Shaping a nanobody against a ribonuclease P protein

This site poses a mixed chemical problem: a binder must cover exposed aromatic and aliphatic side chains while accommodating the charged groups around them. The target is the ribonuclease P protein component of a gammaproteobacterium, and the binder is a nanobody. All structures and outcomes here are model predictions, with no experimental test behind them.

Target sequence: MAGLAHDFPVTRRLHERATYDWVFKHTEYRHHDKCFMVLASRGKSEQGRLGVIVGKSNINKAVCRNRFKRITREAFRKTSNHYLDIIVLAKSQGDSLSKQDLCERLTLAFNKLIQKSEDKRDQALRD

Starting nanobody: EVQLVESGGGLVQAGGSLRLSCAASGRTDPPAEDGWFRQAPGKERTFVARIYSSVGYIYYADSVKGRFTISRDNAKNTVYLQMNSLKPEDTAIYYCAATYPTEDGGSEEYWGQGTQVTVSS

The two are predicted to dock like this:
């Protein structure tokens, strides 16, 4: 199992902000779920990056917002994502699922976006 | 078929205001996201503002924060861009765009024809 980073250095936080900016401006792929929305774009780096947005109007309690973020980061770390910058935005139903169900849906969403990006990349190489 | 029609463009002096509208027809439900892009003469189209209605989130380009306000009237199926404190560099064709989810979790994207905004010194 790939190890989780024990530290979250300042460069990691700057990367997350750059991910928000880039993906919002250049969204290429989208996935819609009842509990969240996922936006993605091909990033500038070789490693995929993740941003998570959980608005207070969608998930009122801070502990629940932090739970959503943690589960999303766990699902993201399990992906073999190269080159995709991803933003996950929680919906109002985003705290209604068990940890297992939320993680499974996020993993499915990430894998669908990664597959779309690989299919588009393969098509461009043949062109 | 979904059609988007922009209106509200025109000529305005620097420091002035305009309100752009984008009315959607062909559907009565709101899109998952909609908003505004602009294209200045000789330049590529760039992002201005977007409402992500499915998640209740609004995002602005840095160059317009504090001056532009995006809003949506779901009853009229119309998205607005209130543009205040206009500058000559805001001169562009403004396009609205809307994205609707598909059953497989993907999306369909629609664009309007554009409306000209000209800001004079």
């Amino acid at each position: 199992m790939a190890g989780l980073a024990h530290d979250f250095p300042v460069t990691r936080r700057l990367h997350e902000r750059a991910t928000y900016d880039w993906v919002f401006k250049h969204t290429e792929y989208r996935h819609h779920d009842k509990c969240f929305m996922v936006l993605a774009s091909r990033g500038k780096s070789e490693q995929g990056r993740l941003g998570v947005i959980v608005g207070k109007s969608n998930i009122n309690k801070a502990v629940c917002r932090n739970r959503f973020k943690r589960i999303t980061r766990e699902a993201f770390r399990k992906t073999s994502n190269h080159y995709l910058d991803i933003i996950v935005l929680a919906k109002s139903q985003g705290d209604s699922l068990s940890k297992q169900d939320l993680c499974e849906r996020l993993t499915l969403a990430f894998n669908k976006l990664i597959q779309k990006s690989e299919d588009k990349r393969d098509q461009a190489l043949r062109d | 078929e979904v059609q988007l029609v922009e209106s509200g463009g025109g000529l305005v002096q620097a420091g002035g205001s305009l309100r752009l509208s984008c009315a959607a027809s062909g559907r009565t439900d709101p899109p998952a996201e909609d908003g505004w892009f602009r294209q200045a003469p000789g330049k590529e189209r760039t992002f201005v503002a977007r409402i992500y209605s499915s998640v209740g989130y609004i995002y602005y380009a840095d160059s317009v924060k504090g001056r532009f306000t995006i809003s949506r009237d779901n009853a009229k199926n119309t998205v607005y861009l209130q543009m205040n404190s206009l500058k000559p560099e805001d001169t562009a064709i403004y396009y609205c765009a809307a994205t609707y989810p598909t059953e497989d979790g993907g999306s369909e994207e629609y664009w309007g024809q554009g409306t000209q905004v000209t800001v004079s010194s």

Numbering is sequential along each chain. Every change is in the nanobody, and the residues it contacts belong to the target. Each variant is compared with the parent sequence, the best design up to that point.

Q: In CDR2, Arg50 hydrogen-bonds to the backbone of target Phe24, while Tyr59 lies against that ring and bonds to target Asp21. What does R50G/Y59P do?

A: Predicted binding is weaker, and no reliable pose emerges. Glycine and proline probably cannot replace either side chain's grip on this target helix.

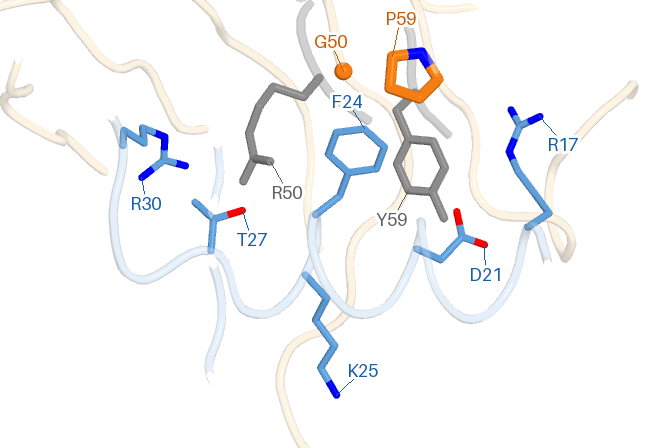
R50G/Y59P near target Asp21 and Phe24, with old side chains gray, new ones orange and target residues blue. Only one of the repeated predictions is pictured each time, with dashes for its possible hydrogen bonds; some don't hold up in repeat predictions, and the text doesn't count them.

Q: Tyr52 covers target Phe24, Met37 and Leu39, while Gly106 in CDR3 only grazes the target. How does Y52W/G106P fare?

A: Predicted affinity falls, and the pose is uncertain. Tryptophan may crowd the hydrophobic patch, or proline may distort the loop.

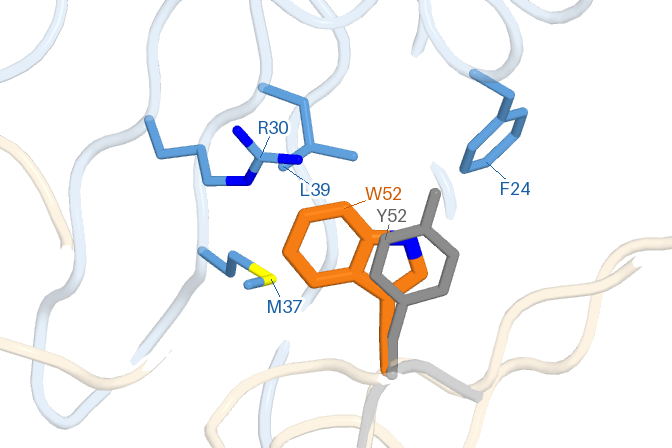
Y52W, overlaid on the earlier pose, beside target Phe24, Met37 and Leu39.

Q: Val55 rests on target Leu89 and Lys91, and its backbone bonds to Asn58. Gly105 pairs backbones with target His32. What follows from V55P/G105S?

A: The variant is expected to be a much weaker binder, with no dependable pose. Proline lacks a backbone NH and restricts loop shape, making it a plausible cause, though serine's part is unresolved.

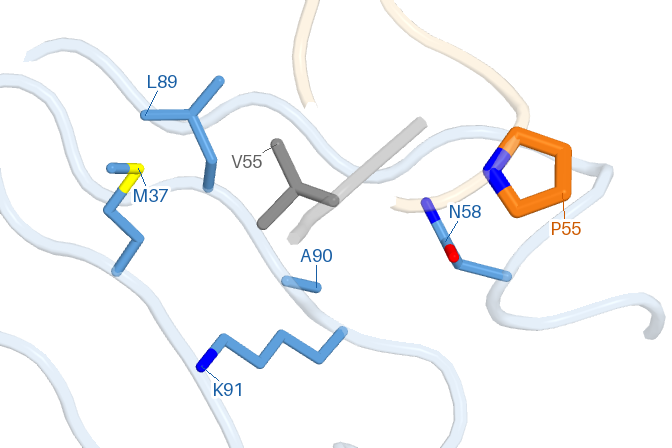
V55P, overlaid on the earlier pose, near target Asn58, Leu89 and Lys91.

Q: Glu33 in CDR1 forms a salt bridge with target Arg30, and Arg50 and Gly105 bond to the target's backbone. What about E33W/R50I/G105H?

A: Predicted affinity falls sharply, and the model cannot place the nanobody with confidence. Giving up both the charge pair and Arg50's hydrogen bond is probably costly.

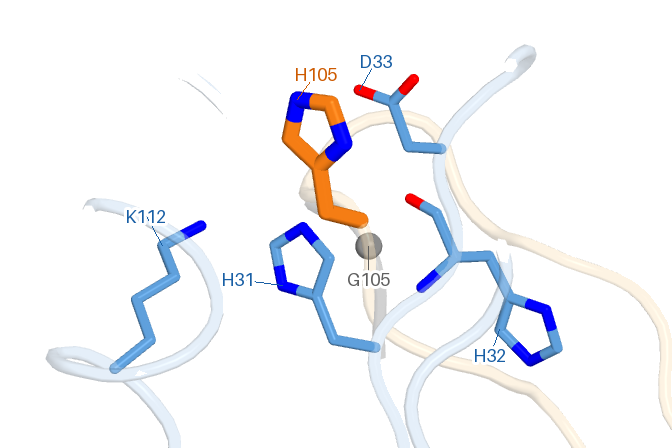
G105H beside target His31, His32 and Asp33.

Q: Tyr52 and Tyr59 both touch target Phe24. What happens with Y52W/Y59D?

A: Predicted binding is weaker, with no convincing pose. Aspartate removes a ring and could repel target Asp21, while tryptophan at 52 features in a second setback.

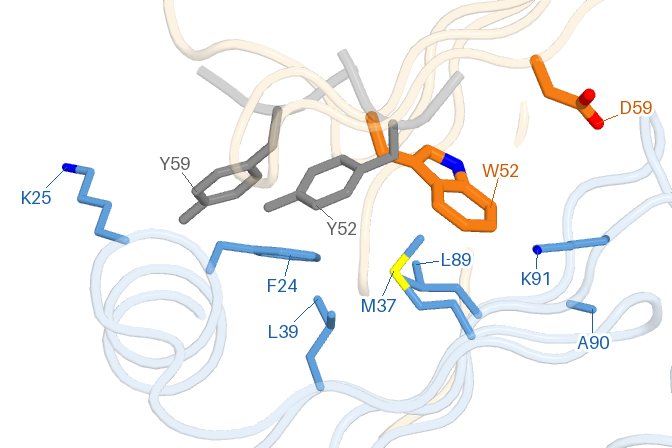
Y52W/Y59D near target Phe24, Met37 and Leu39.

Q: Tyr57 lies on target Phe24, Ile53 and Leu89, adjoining the patch under Tyr52. What does Y52F/Y57F do?

A: Predicted affinity rises, and this becomes the parent sequence. Phe52 keeps its partners, Phe57 holds Phe24 and Ile53, and Arg50 gains a hydrogen bond to target Thr27. Shedding hydroxyls may suit this oily surface.

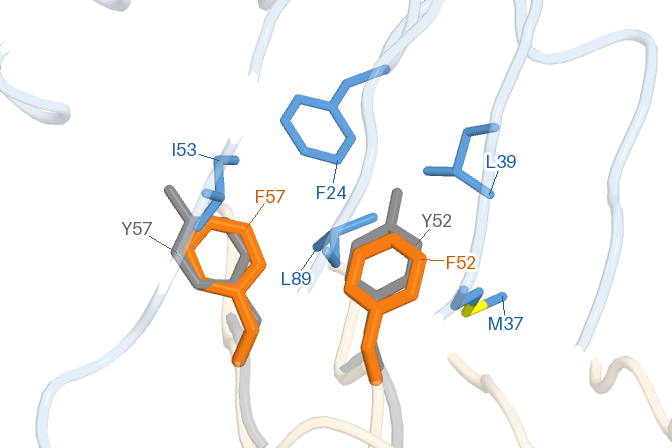
Y52F/Y57F against target Phe24, Met37, Leu39 and Ile53.

Q: Phe52 and Phe57 now share target Phe24 and its hydrophobic neighbors. How does F52M/F57W compare?

A: It is expected to be a weaker binder. Met52 trades target Leu39 for Leu89, and Trp57 finds no additional partner. A flexible chain may fill the patch less well than a ring.

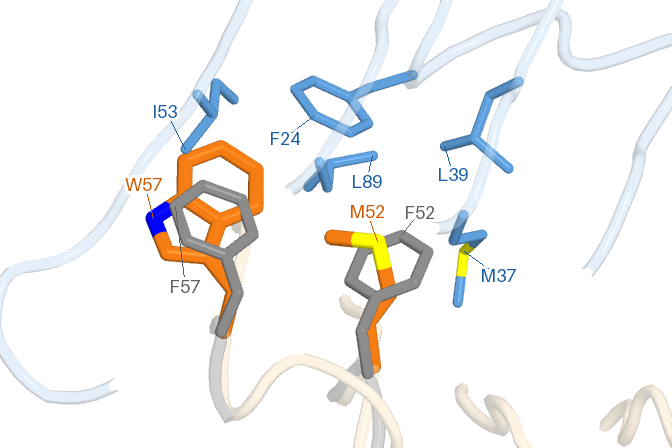
F52M/F57W against target Phe24, Leu39, Ile53 and Leu89.

Q: Ser54 only brushes target Met37 and Lys91, while Thr99 in CDR3 leans on target Arg30. What comes of S54E/T99S?

A: Predicted binding is stronger, so both changes carry forward. Glu54 forms a salt bridge with Lys91. Ser99 eases away from Arg30, which gains a bridge to the nanobody's Glu109. The added charge pairs likely explain the improvement.

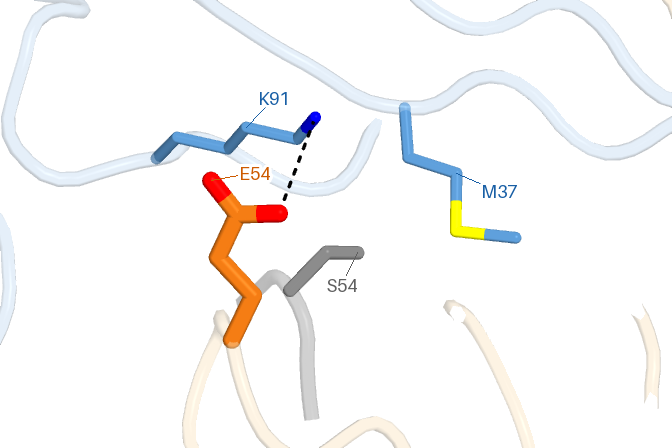
S54E beside target Met37 and Lys91.

Q: Arg50 bonds to target Phe24 and Thr27 but sits near the like-charged Arg30, and Val55 touches target Leu89 and Lys91. What does R50E/V55E do?

A: Predicted affinity falls steeply. Glu50 loses both hydrogen bonds, and Glu55 keeps valine's contacts without bridging to Lys91. The lost bonds and a charge pressed against Leu89 could both contribute.

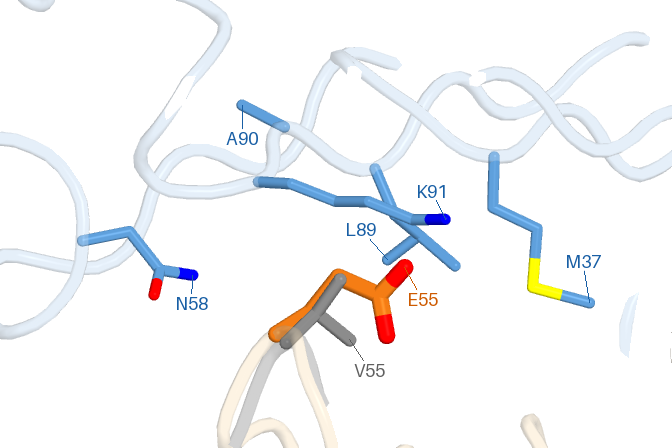
V55E near target Asn58, Leu89 and Lys91.

Q: Phe52 and Phe57 cover the target's hydrophobic patch, and Gly105 pairs with target His32. How does F52Y/F57Y/G105N fare?

A: Predicted binding is about the same, and the parent sequence stays. Asn105 adds contact with target His31 and another bond to His32's backbone. Tyr57 lets go of Leu89 and Arg50 loses Thr27, so gains and losses may cancel.

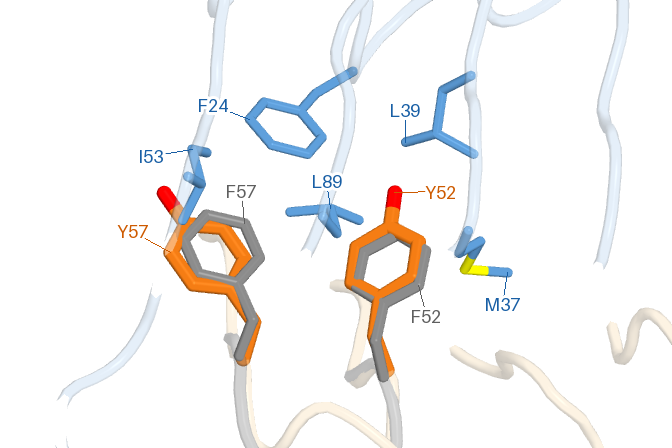
F52Y/F57Y against target Phe24, Met37, Leu39 and Ile53.

Q: Phe52 spans target Phe24, Met37 and Leu39, and Tyr59 bonds to target Asp21. What about F52I/Y59K?

A: The variant is expected to be a weaker binder. Lys59 makes a salt bridge with Asp21, but Ile52 reaches only Met37. The new charge pair apparently cannot make up for two missing rings.

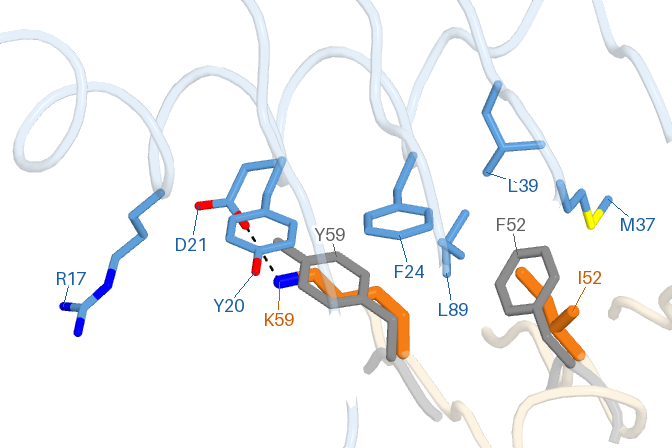
F52I/Y59K near target Asp21, Phe24 and Met37.

Q: Ser107 in CDR3 rests against target Arg30, and Phe52 sits on the hydrophobic patch. What follows from F52Y/S107Y?

A: Predicted affinity falls. Tyr107 spreads over target Arg30, His31, His32 and Met37, while Tyr52 loses Met37 and Arg50 loses Thr27. The bulk at 107 may push neighboring side chains out of place.

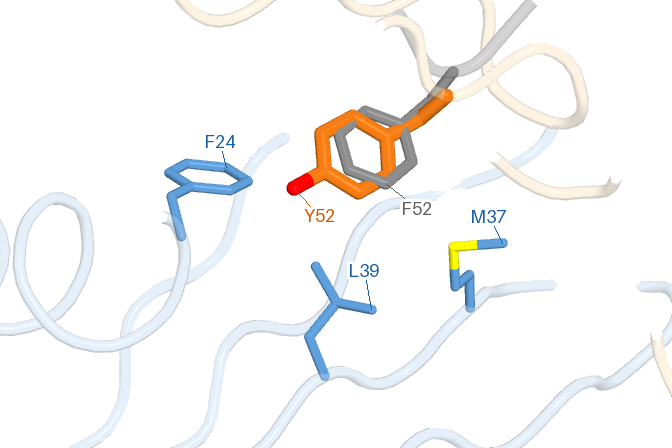
F52Y beside target Phe24, Met37 and Leu39.

Q: Glu54 pairs with target Lys91, and Phe52 touches target Phe24, Met37 and Leu39. What does F52Y/E54D do?

A: Predicted affinity hardly moves, and the parent sequence is kept. Both new residues retain the old contacts, suggesting that either ring serves at 52 and either acid at 54.

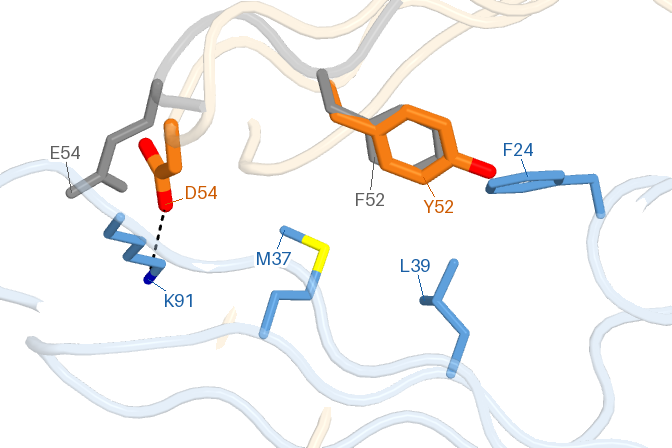
F52Y/E54D near target Phe24, Met37, Leu39 and Lys91.

Q: Phe52 and Tyr59 both meet target Phe24, with Tyr59 also bonding to Asp21. How does F52A/Y59W compare?

A: Predicted binding is weaker. Trp59 keeps the bond and extends to target Arg17 and Tyr20, but Ala52 scarcely reaches Met37. Uncovering the hydrophobic patch probably outweighs the broader contact at 59.

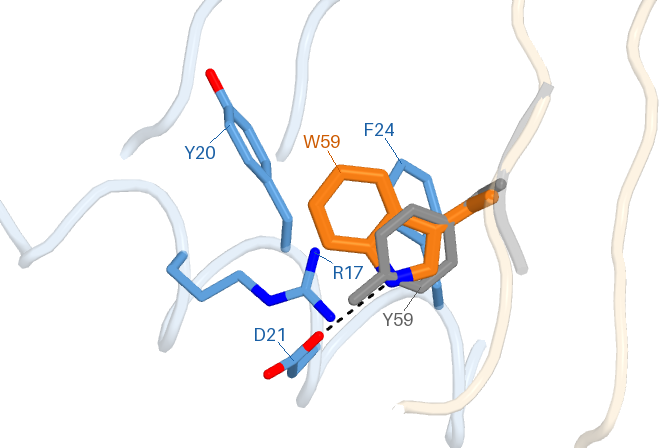
Y59W against target Arg17, Tyr20, Asp21 and Phe24.

Q: Tyr59 contacts target Asp21 and Phe24, and Pro101 in CDR3 lies on target His32. What comes of Y59F/P101M?

A: A much weaker binder is expected. Phe59 loses Asp21 entirely, and Phe57 slips off Phe24. Met101 touches His32 and target Asp33, but removing proline may loosen CDR3. Either change could be responsible.

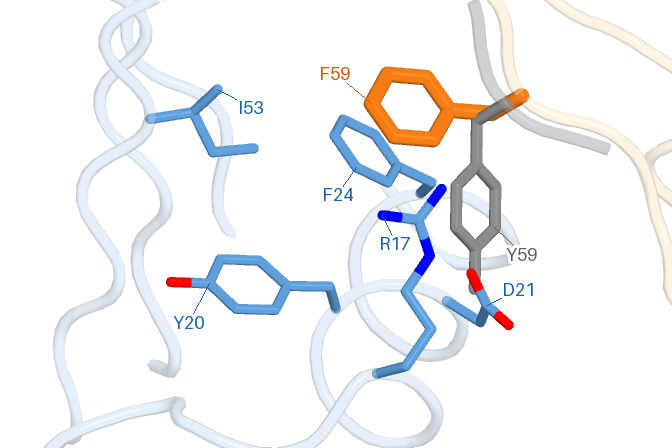
Y59F near target Asp21 and Phe24.

Q: Ala32 in CDR1 skims target His32 and Met37, Gly105 pairs with His32, and Ser107 touches target Arg30. What about A32S/G105N/S107A?

A: Predicted affinity rises, giving a new parent sequence. Asn105 again adds target His31 and a second bond to His32's backbone, while Ser32 and Ala107 keep their predecessors' contacts. Asparagine is a plausible contributor, though it is never tested alone.

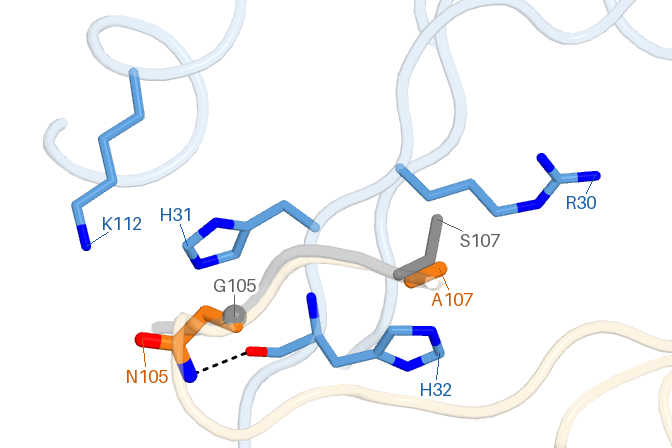
G105N/S107A beside target Arg30, His31 and His32.

Q: Arg50 bonds to target Phe24 and Thr27, and Asn105 holds target His31 and His32. What does R50Q/N105R do?

A: Predicted binding is weaker. Arg105 gives up one bond to His32 and gains a salt bridge with target Asp33, while Gln50 makes no lasting contact. Phe52 also loses target Leu89 and Tyr59 loses Tyr20, so arginine at 50 may help seat CDR2.

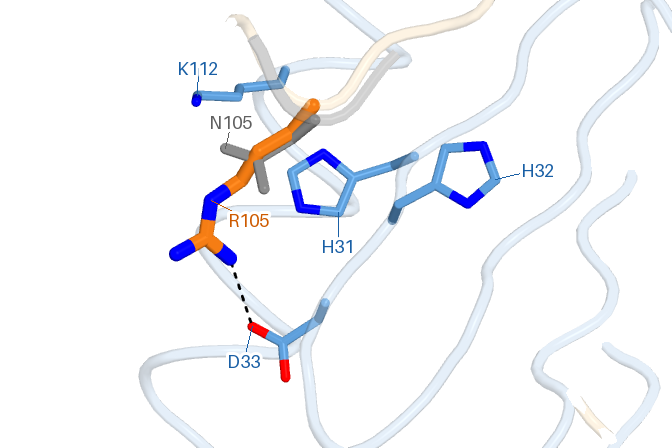
N105R near target His31, His32 and Asp33.

Q: Glu33 pairs with target Arg30, Phe52 covers the hydrophobic patch, and Tyr59 touches target Tyr20, Asp21 and Phe24. How does E33D/F52Y/Y59W fare?

A: It is expected to be a stronger binder and becomes the parent sequence. The nanobody's Asp33 keeps the salt bridge, Tyr52 holds Phe24, Met37 and Leu39, and Glu54 gains a bond to target His32. Trp59 lies across Tyr20, Asp21 and Phe24. Its broad ring may help now that 52 stays aromatic, but the contacts explain the gain only partly, since positions 50 and 59 lose their hydrogen bonds.

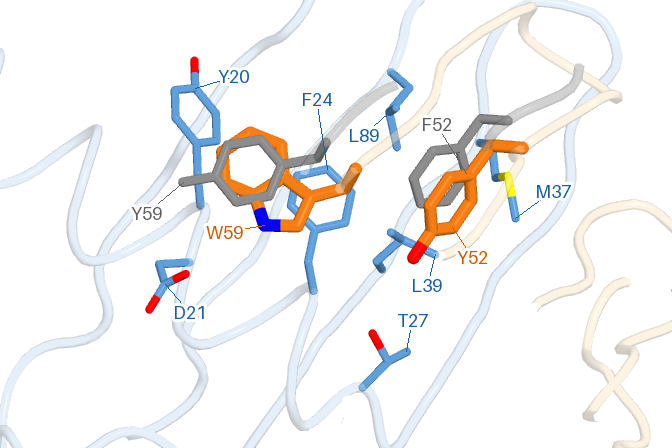
F52Y/Y59W against target Tyr20, Asp21, Phe24, Met37 and Leu39.

This variant is the best overall, with a confidently modelled interface and much stronger predicted binding than the start.

Final nanobody: EVQLVESGGGLVQAGGSLRLSCAASGRTDPPSDDGWFRQAPGKERTFVARIYSEVGFIWYADSVKGRFTISRDNAKNTVYLQMNSLKPEDTAIYYCAASYPTEDNGAEEYWGQGTQVTVSS

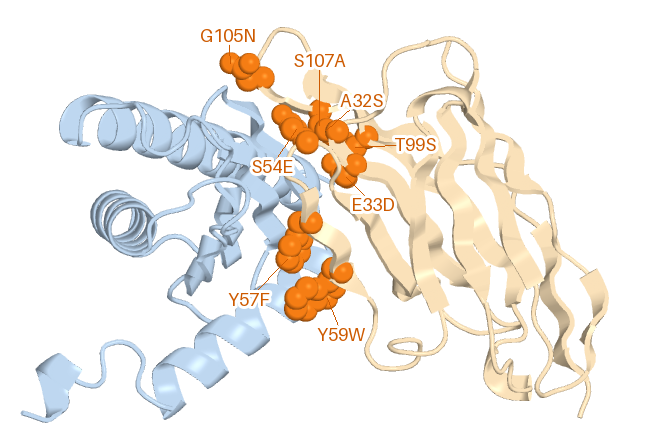
The final complex, with the target pale blue, the nanobody pale orange and side chains that differ from the start as orange spheres.

The predictions favor aromatic side chains around target Phe24: phenylalanine or tyrosine at nanobody position 52, phenylalanine at 57, and tyrosine or tryptophan at 59. They favor acids at 33 and 54, facing target Arg30 and Lys91, and valine at 55 over target Leu89. In CDR3, the preferred combination is Pro101 on target His32, Asn105 pairing with that residue's backbone, and small residues at 99 and 107. Arg50 appears worth keeping despite the nearby positive charge, since every variant replacing it has weaker predicted binding.

Although the changes always come in groups, the predictions argue against tryptophan or nonaromatic residues at 52, charges at 55 or 59, bulk at 107, and new prolines in the binding loops.